Design review of a nanobody against LafD

The target is LafD from the Vibrio harveyi group, possibly a single domain of the protein: MDNKHKHSPQRYRKLSNNIRHAADAQDWAALKRYDLLLRQLLRDDQKVLSHPALAKVIREAKAEHNAACEKLRIATQAIEREMQQARGLQDRAMAYQLTTPRGIVL

The starting binder was a nanobody of 114 residues: QVQLVESGGGLVQVGGSLRLSCVVSGSISDILSLGWYRQAPGKRREMVADILLSFSIFYAGSVKGRFTISRDNAKKTSYLQMNNVKPEDTGVYYCRLLDNSPYWGQGTQVTVSS

Backbone model:
């Protein structure tokens, strides 16, 4: 077996566990790193993706990635609500500034 | 500093199709998400379609089966293909990139006429 080009099912299982842990801890920086590692591993294995030894662990890694992205999406909803509220305040302040001679900022 | 520029909006008839594009000035290879939001008059901005990390795609229920999001990392571009458009699809469509904080484009108007 050529170790330089062999990727074992264990690398996908480790990534799956790391992805789940990062999402559970809301460690989005770690999640980005594991996402990049998974993408690289899939690219390295692109000629053997359907091999029976890899197909299951790849499916499980992609499922864990999707579950992590669900958690990310929920977390970003709170950020989006705050930004929408801040933009509304900014829009009112800007409109007030355009209608007042001295540019009073709220 | 990340800049996003949307294009492709305009007037489209009910049942028609429209393709929106968003060009990003920075890398999109290591971001949390790149997607599309919309805001109708008098309504809150809502998610339409989003690609989270490298390949997880989410759609609003109201657009599933009609809209398709994609991206081209080499061109630093996100696409929203809008098919079978409905009057409720009318609004301003915003491209959003999320990394440590959200970055928004200027928006592009889509108006669906009967």

The site was a helical surface of LafD, including the stretches from Leu31 to Leu42 and from His65 to Glu80. The nanobody's CDR2 lay across it, with CDR1 and CDR3 touching its flanks. Numbering is sequential along each chain and follows no antibody scheme. Nothing here was measured: all structures and binding effects are computational predictions. Each step made one edit to the incumbent, the best design up to that point.

The first step, P102E in CDR3, was predicted to be beneficial. The binder's Pro102 had rested against the target's Met83. Glutamate kept that contact and added a salt bridge to the target's Arg87, which plausibly explains the gain. This design became the incumbent.

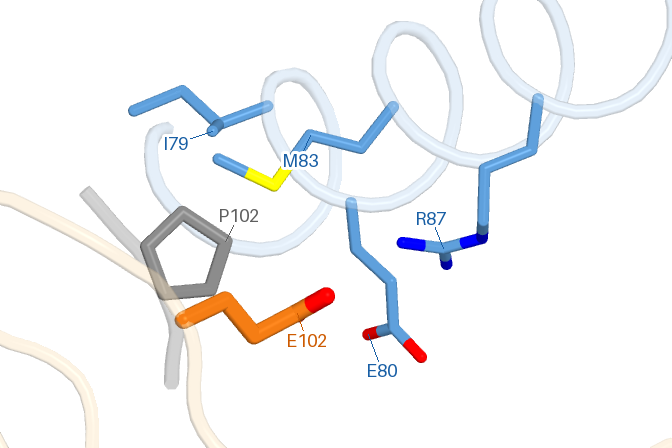
P102E near the target's Ile79, Glu80, Met83 and Arg87, with the old side chain in gray, the new one in orange and target residues in blue. Here and below, any dashes link polar atoms that lie close in one sampled model; only those that persist from model to model count as bonds in the text.

I57T in CDR2 came out far behind in the prediction. The binder's Ile57 had made no consistent contact with LafD, yet with threonine the nanobody could not be placed reliably. The contacts do not explain this, though isoleucine may help support the loop.

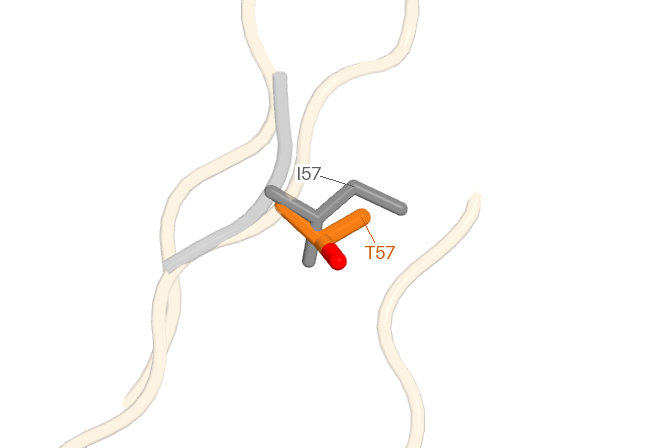
I57T laid onto the earlier pose, with no target residue near enough to draw.

F55Y, also in CDR2, was predicted to weaken binding sharply. The binder's Phe55 had nestled against the target's Leu38, Leu42 and His65, whereas tyrosine found no lasting contact. The pose shifted, and the binder's Ser29, Leu52 and Leu53 lost contacts too. This largely nonpolar patch seems unable to accommodate the extra hydroxyl.

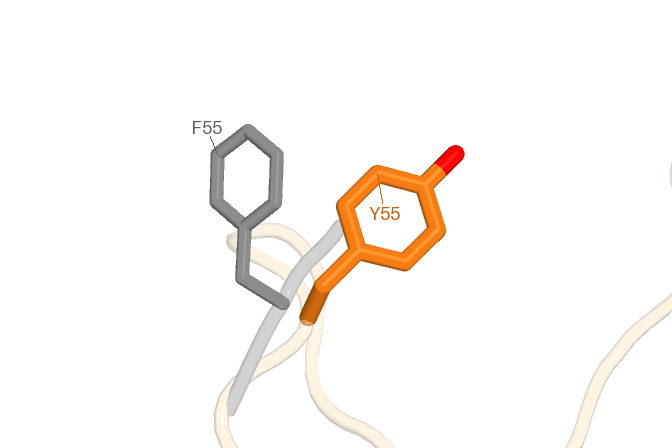
F55Y with the old binder laid onto the new pose and no target residue near enough to draw.

S29R in CDR1 was predicted to be neutral. Serine and arginine both hydrogen-bonded to the target's Arg39 through their backbone, so the side chain probably mattered little. The incumbent kept its serine.

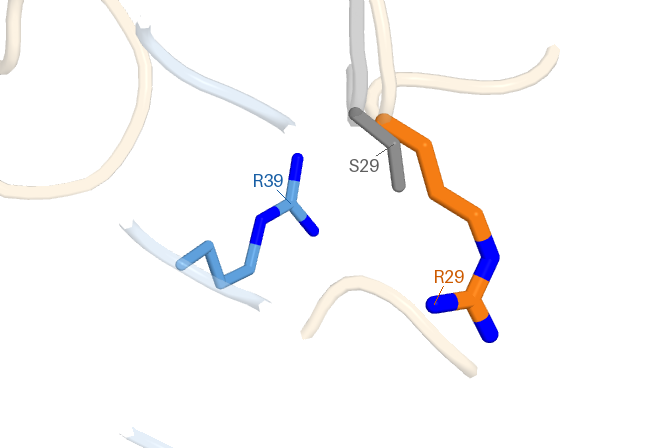
S29R beside the target's Arg39.

R96H in CDR3 made the nanobody much less likely to bind, by the model. The binder's Arg96 had only grazed the target's Thr76 and Glu80, but the histidine variant had no dependable placement. Histidine is shorter and mostly uncharged, so a long-range attraction to Glu80 may have been lost.

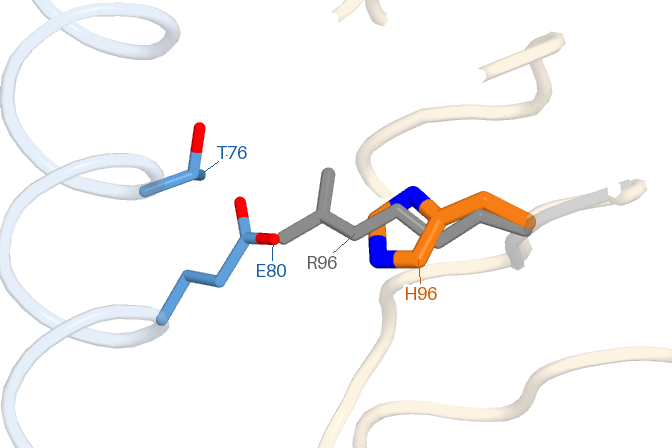
R96H laid onto the earlier pose, near the target's Thr76 and Glu80.

R96E was predicted to be strongly deleterious, and it too left the binding position uncertain. Glutamate would bring a negative charge toward the target's Glu80. Both replacements fit a preference for a long, positive side chain, although such light contacts cannot establish that. Arg96 stayed.

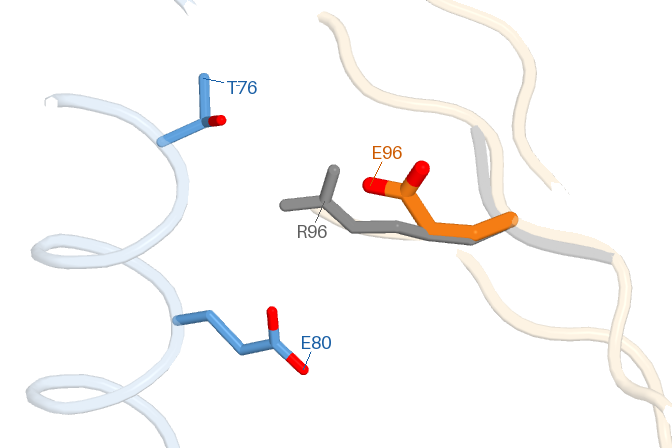
R96E laid onto the earlier pose, near the target's Thr76 and Glu80.

F58S in CDR2 fell far behind in the prediction. The binder's Phe58 had covered the target's Cys69, Glu70 and Arg73, while serine merely brushed Arg73. The pose moved, parting the binder's Phe55 from the target's Leu42 and breaking the hydrogen bond from the binder's Ser56 to His65. The ring probably helped hold the whole loop in position.

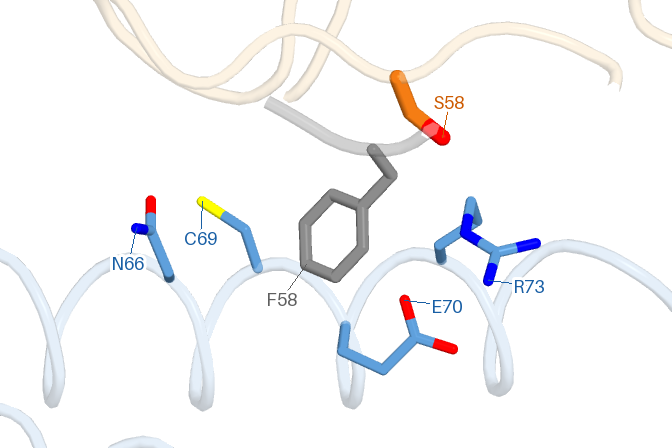
F58S with the target's Asn66, Cys69, Glu70 and Arg73.

S54Y in CDR2 was predicted to weaken binding greatly. The binder's Ser54 had hydrogen-bonded to the target's Asp35 through both backbone and side chain, and also to Arg39. Tyrosine only leaned on Arg39. Its hydroxyl sits much farther from the backbone and presumably could not serve the same close partners.

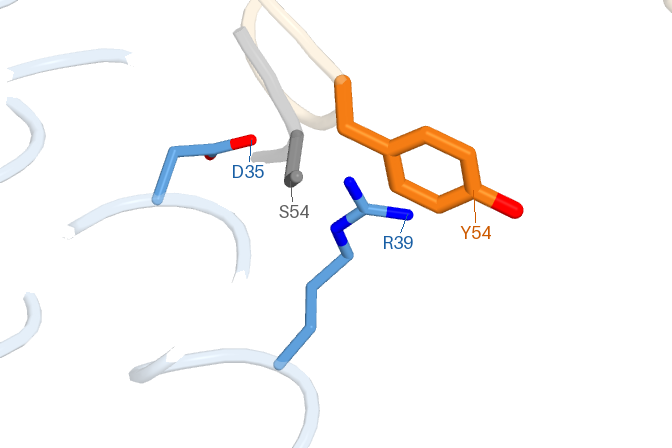
S54Y with the target's Asp35 and Arg39.

With F55I, the design was far less likely to bind, by the model. Isoleucine touched the target's Arg39 and His65 but missed Leu38 and Leu42, which phenylalanine had reached. Next door, the binder's Ser54 lost its hydrogen bonds to Asp35 and Arg39. Being hydrophobic was apparently not enough without the ring's reach and shape.

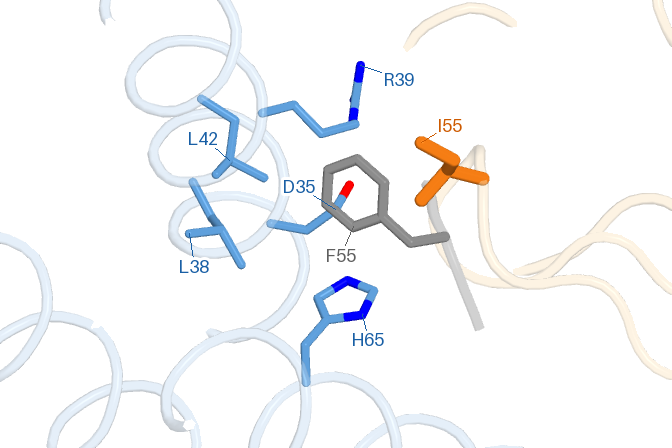
F55I with the target's Asp35, Leu38, Arg39, Leu42 and His65.

L52W in CDR2 came out ahead in the prediction. Tryptophan kept the leucine's contacts with the target's Cys69, Leu72 and Arg73 and extended to Thr76. Elsewhere, the binder's Ser56 gained a hydrogen bond to the backbone of His65, its Phe58 reached Asn66, and its Arg96 formed a salt bridge with Glu80. In exchange, the binder's Ser29 lost its bond to Arg39, and its Leu32 and Leu53 drew away from Leu72 and Lys32, respectively. The broad ring probably covered this helix more fully and seated the neighboring residues better. The design carrying P102E+L52W became the incumbent.

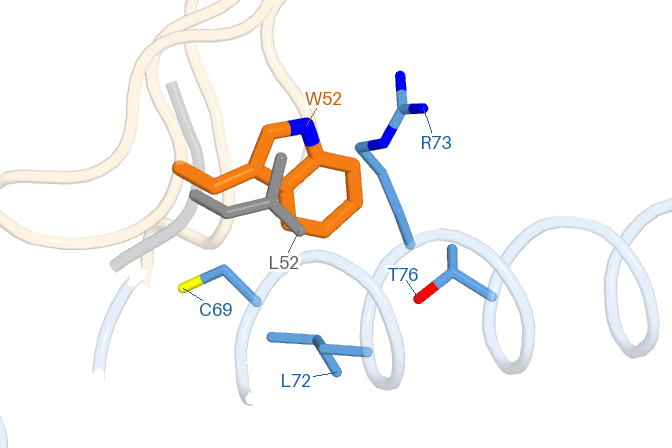
L52W with the target's Cys69, Leu72, Arg73 and Thr76.

F58N was predicted to be highly deleterious. In the new incumbent, Phe58 lay over the target's Asn66, Cys69, Glu70 and Arg73, and asparagine held on to none of them. A hydrogen bond gained between the binder's Ser56 and the target's Asn66 did not compensate.

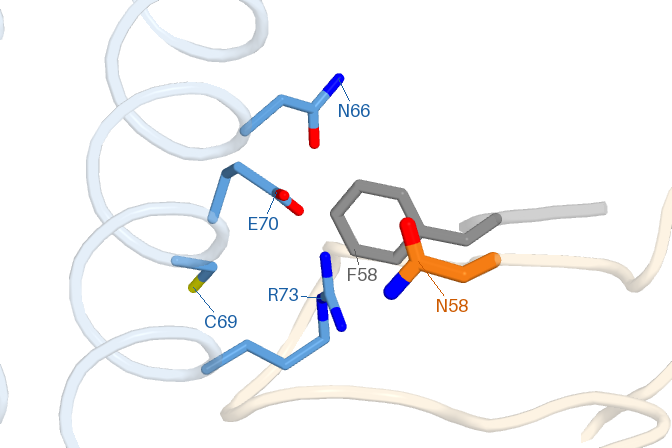
F58N with the target's Asn66, Cys69, Glu70 and Arg73.

F58Q left the nanobody much less likely to bind, by the model, and no trustworthy arrangement of the complex emerged. Glutamine is longer than serine or asparagine, but like them it lacks a broad nonpolar face. That face seems to be what this stretch of helix needed, despite its polar residues, and Phe58 remained.

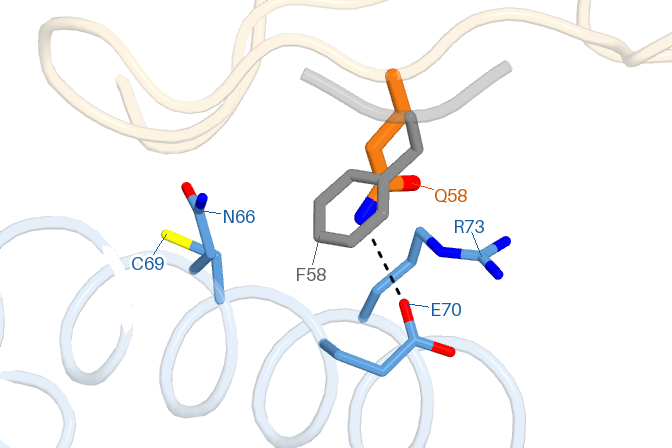
F58Q with the target's Asn66, Cys69, Glu70 and Arg73.

F55R finished far behind in the prediction. Phenylalanine by now touched the target's Arg39 as well as Leu38, Leu42 and His65, while the arginine variant could not be positioned with any certainty. A positive charge would be expected to sit poorly against leucines and beside another arginine.

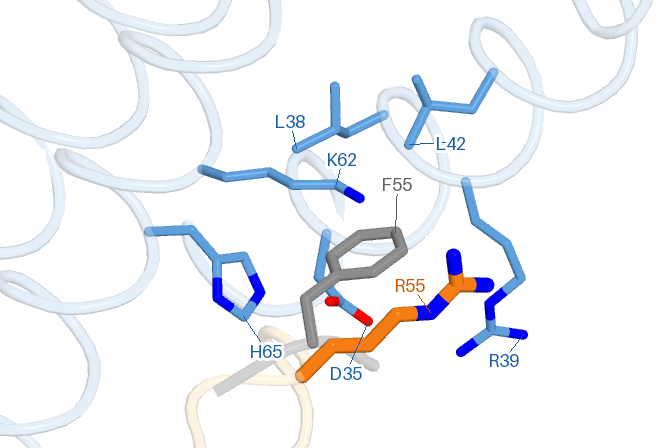
F55R laid onto the earlier pose, with the target's Asp35, Leu38, Arg39, Leu42, Lys62 and His65.

S56G in CDR2 was predicted to weaken binding severely. The binder's Ser56 had hydrogen-bonded to the backbone of the target's His65 and Asn66 and to the His65 side chain, and it also touched Cys69. With glycine the pose became unreliable. Losing the hydroxyl is a likely cause, and added loop flexibility may have contributed.

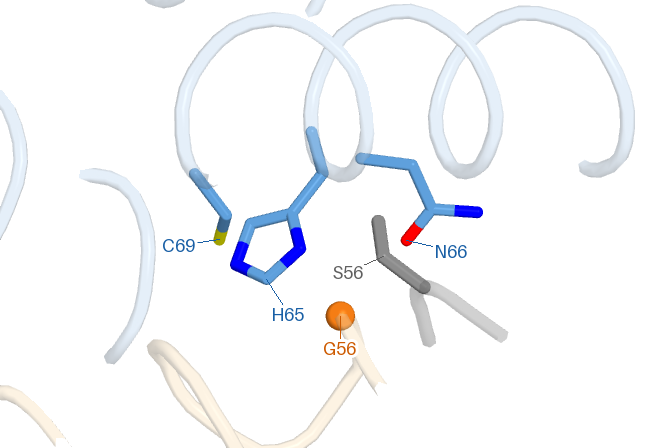
S56G with the target's His65, Asn66 and Cys69.

L53Q in CDR2 was predicted to be markedly deleterious. The binder's Leu53 had sat among the target's Leu31, Asp35, Cys69 and Leu72, bridging the helices, and the glutamine variant gave no credible placement. Burying a polar amide in that mostly hydrophobic space was probably costly.

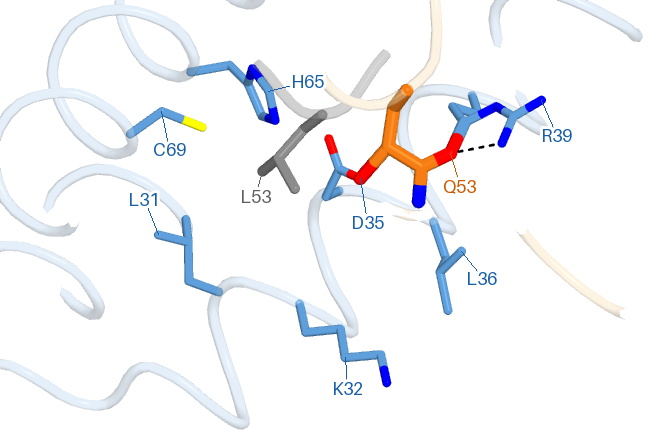
L53Q with the target's Leu31, Lys32, Asp35, Leu36, Arg39, His65 and Cys69.

F55T came out a long way behind in the prediction. Threonine hydrogen-bonded to the target's His65 but gave up the ring's contacts with Leu38, Arg39 and Leu42. Taken with tyrosine, isoleucine and arginine, this suggests that the patch selects for both the shape and the nonpolar character of phenylalanine.

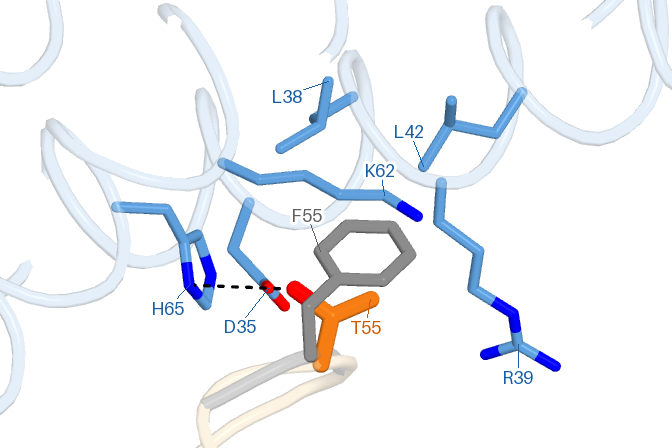
F55T with the target's Asp35, Leu38, Arg39, Leu42, Lys62 and His65.

S54V was predicted to weaken binding substantially. Valine lay against the target's Asp35 and Arg39 without the serine's hydrogen bonds, and a new contact between the binder's Leu53 and the target's His65 did not make up for them. As with tyrosine, touching these charged residues seemed a poor substitute for bonding to them.

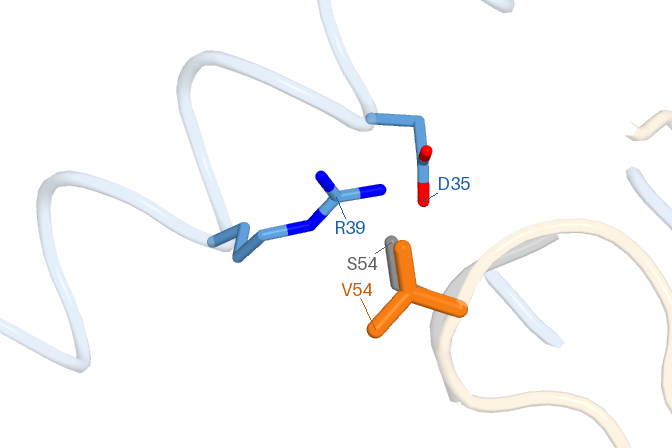
S54V with the target's Asp35 and Arg39.

The best design overall carried P102E+L52W. It came out far ahead of the start in the prediction, and its interface was modelled with confidence. Its sequence was: QVQLVESGGGLVQVGGSLRLSCVVSGSISDILSLGWYRQAPGKRREMVADIWLSFSIFYAGSVKGRFTISRDNAKKTSYLQMNNVKPEDTGVYYCRLLDNSEYWGQGTQVTVSS

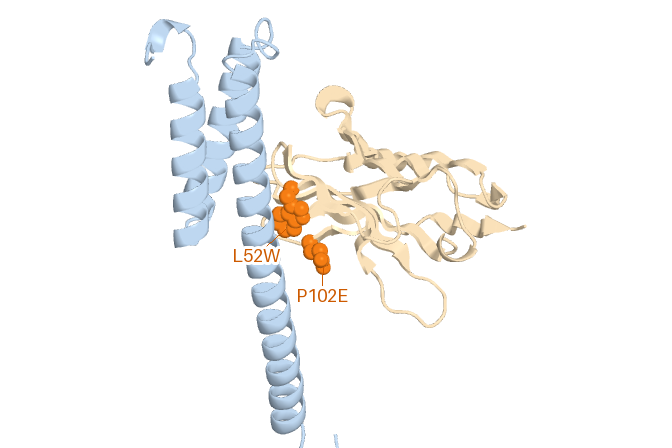
The whole final complex, with LafD in pale blue, the nanobody in pale orange and the side chains that differ from the start as orange spheres.

The predictions favor a binder whose CDR2 carries the interface, combining large hydrophobic side chains with small hydrogen-bonding ones. They favor tryptophan at binder position 52 against the target's Cys69, Leu72, Arg73 and Thr76, leucine at 53 between Leu31 and Leu72, phenylalanine at 55 against Leu38, Leu42 and His65, and phenylalanine at 58 along the helix from Asn66 to Arg73. Serine suits position 54, bonding to Asp35 and Arg39, and position 56, bonding to His65 and Asn66.

In CDR3, they favor arginine at 96, paired with the target's Glu80. Glutamate was preferred to proline at 102, but the reason is less secure: the final model no longer showed its salt bridge to Arg87 and placed it near the like-charged Glu80. Binder position 29 tolerated arginine. The predictions argue against polar replacements at 53, 55 and 58, isoleucine at 55, bulkier residues or loss of the hydroxyl at 54, glycine at 56, and histidine or glutamate at 96. They also favor keeping Ile57, even though it made no regular contact with LafD.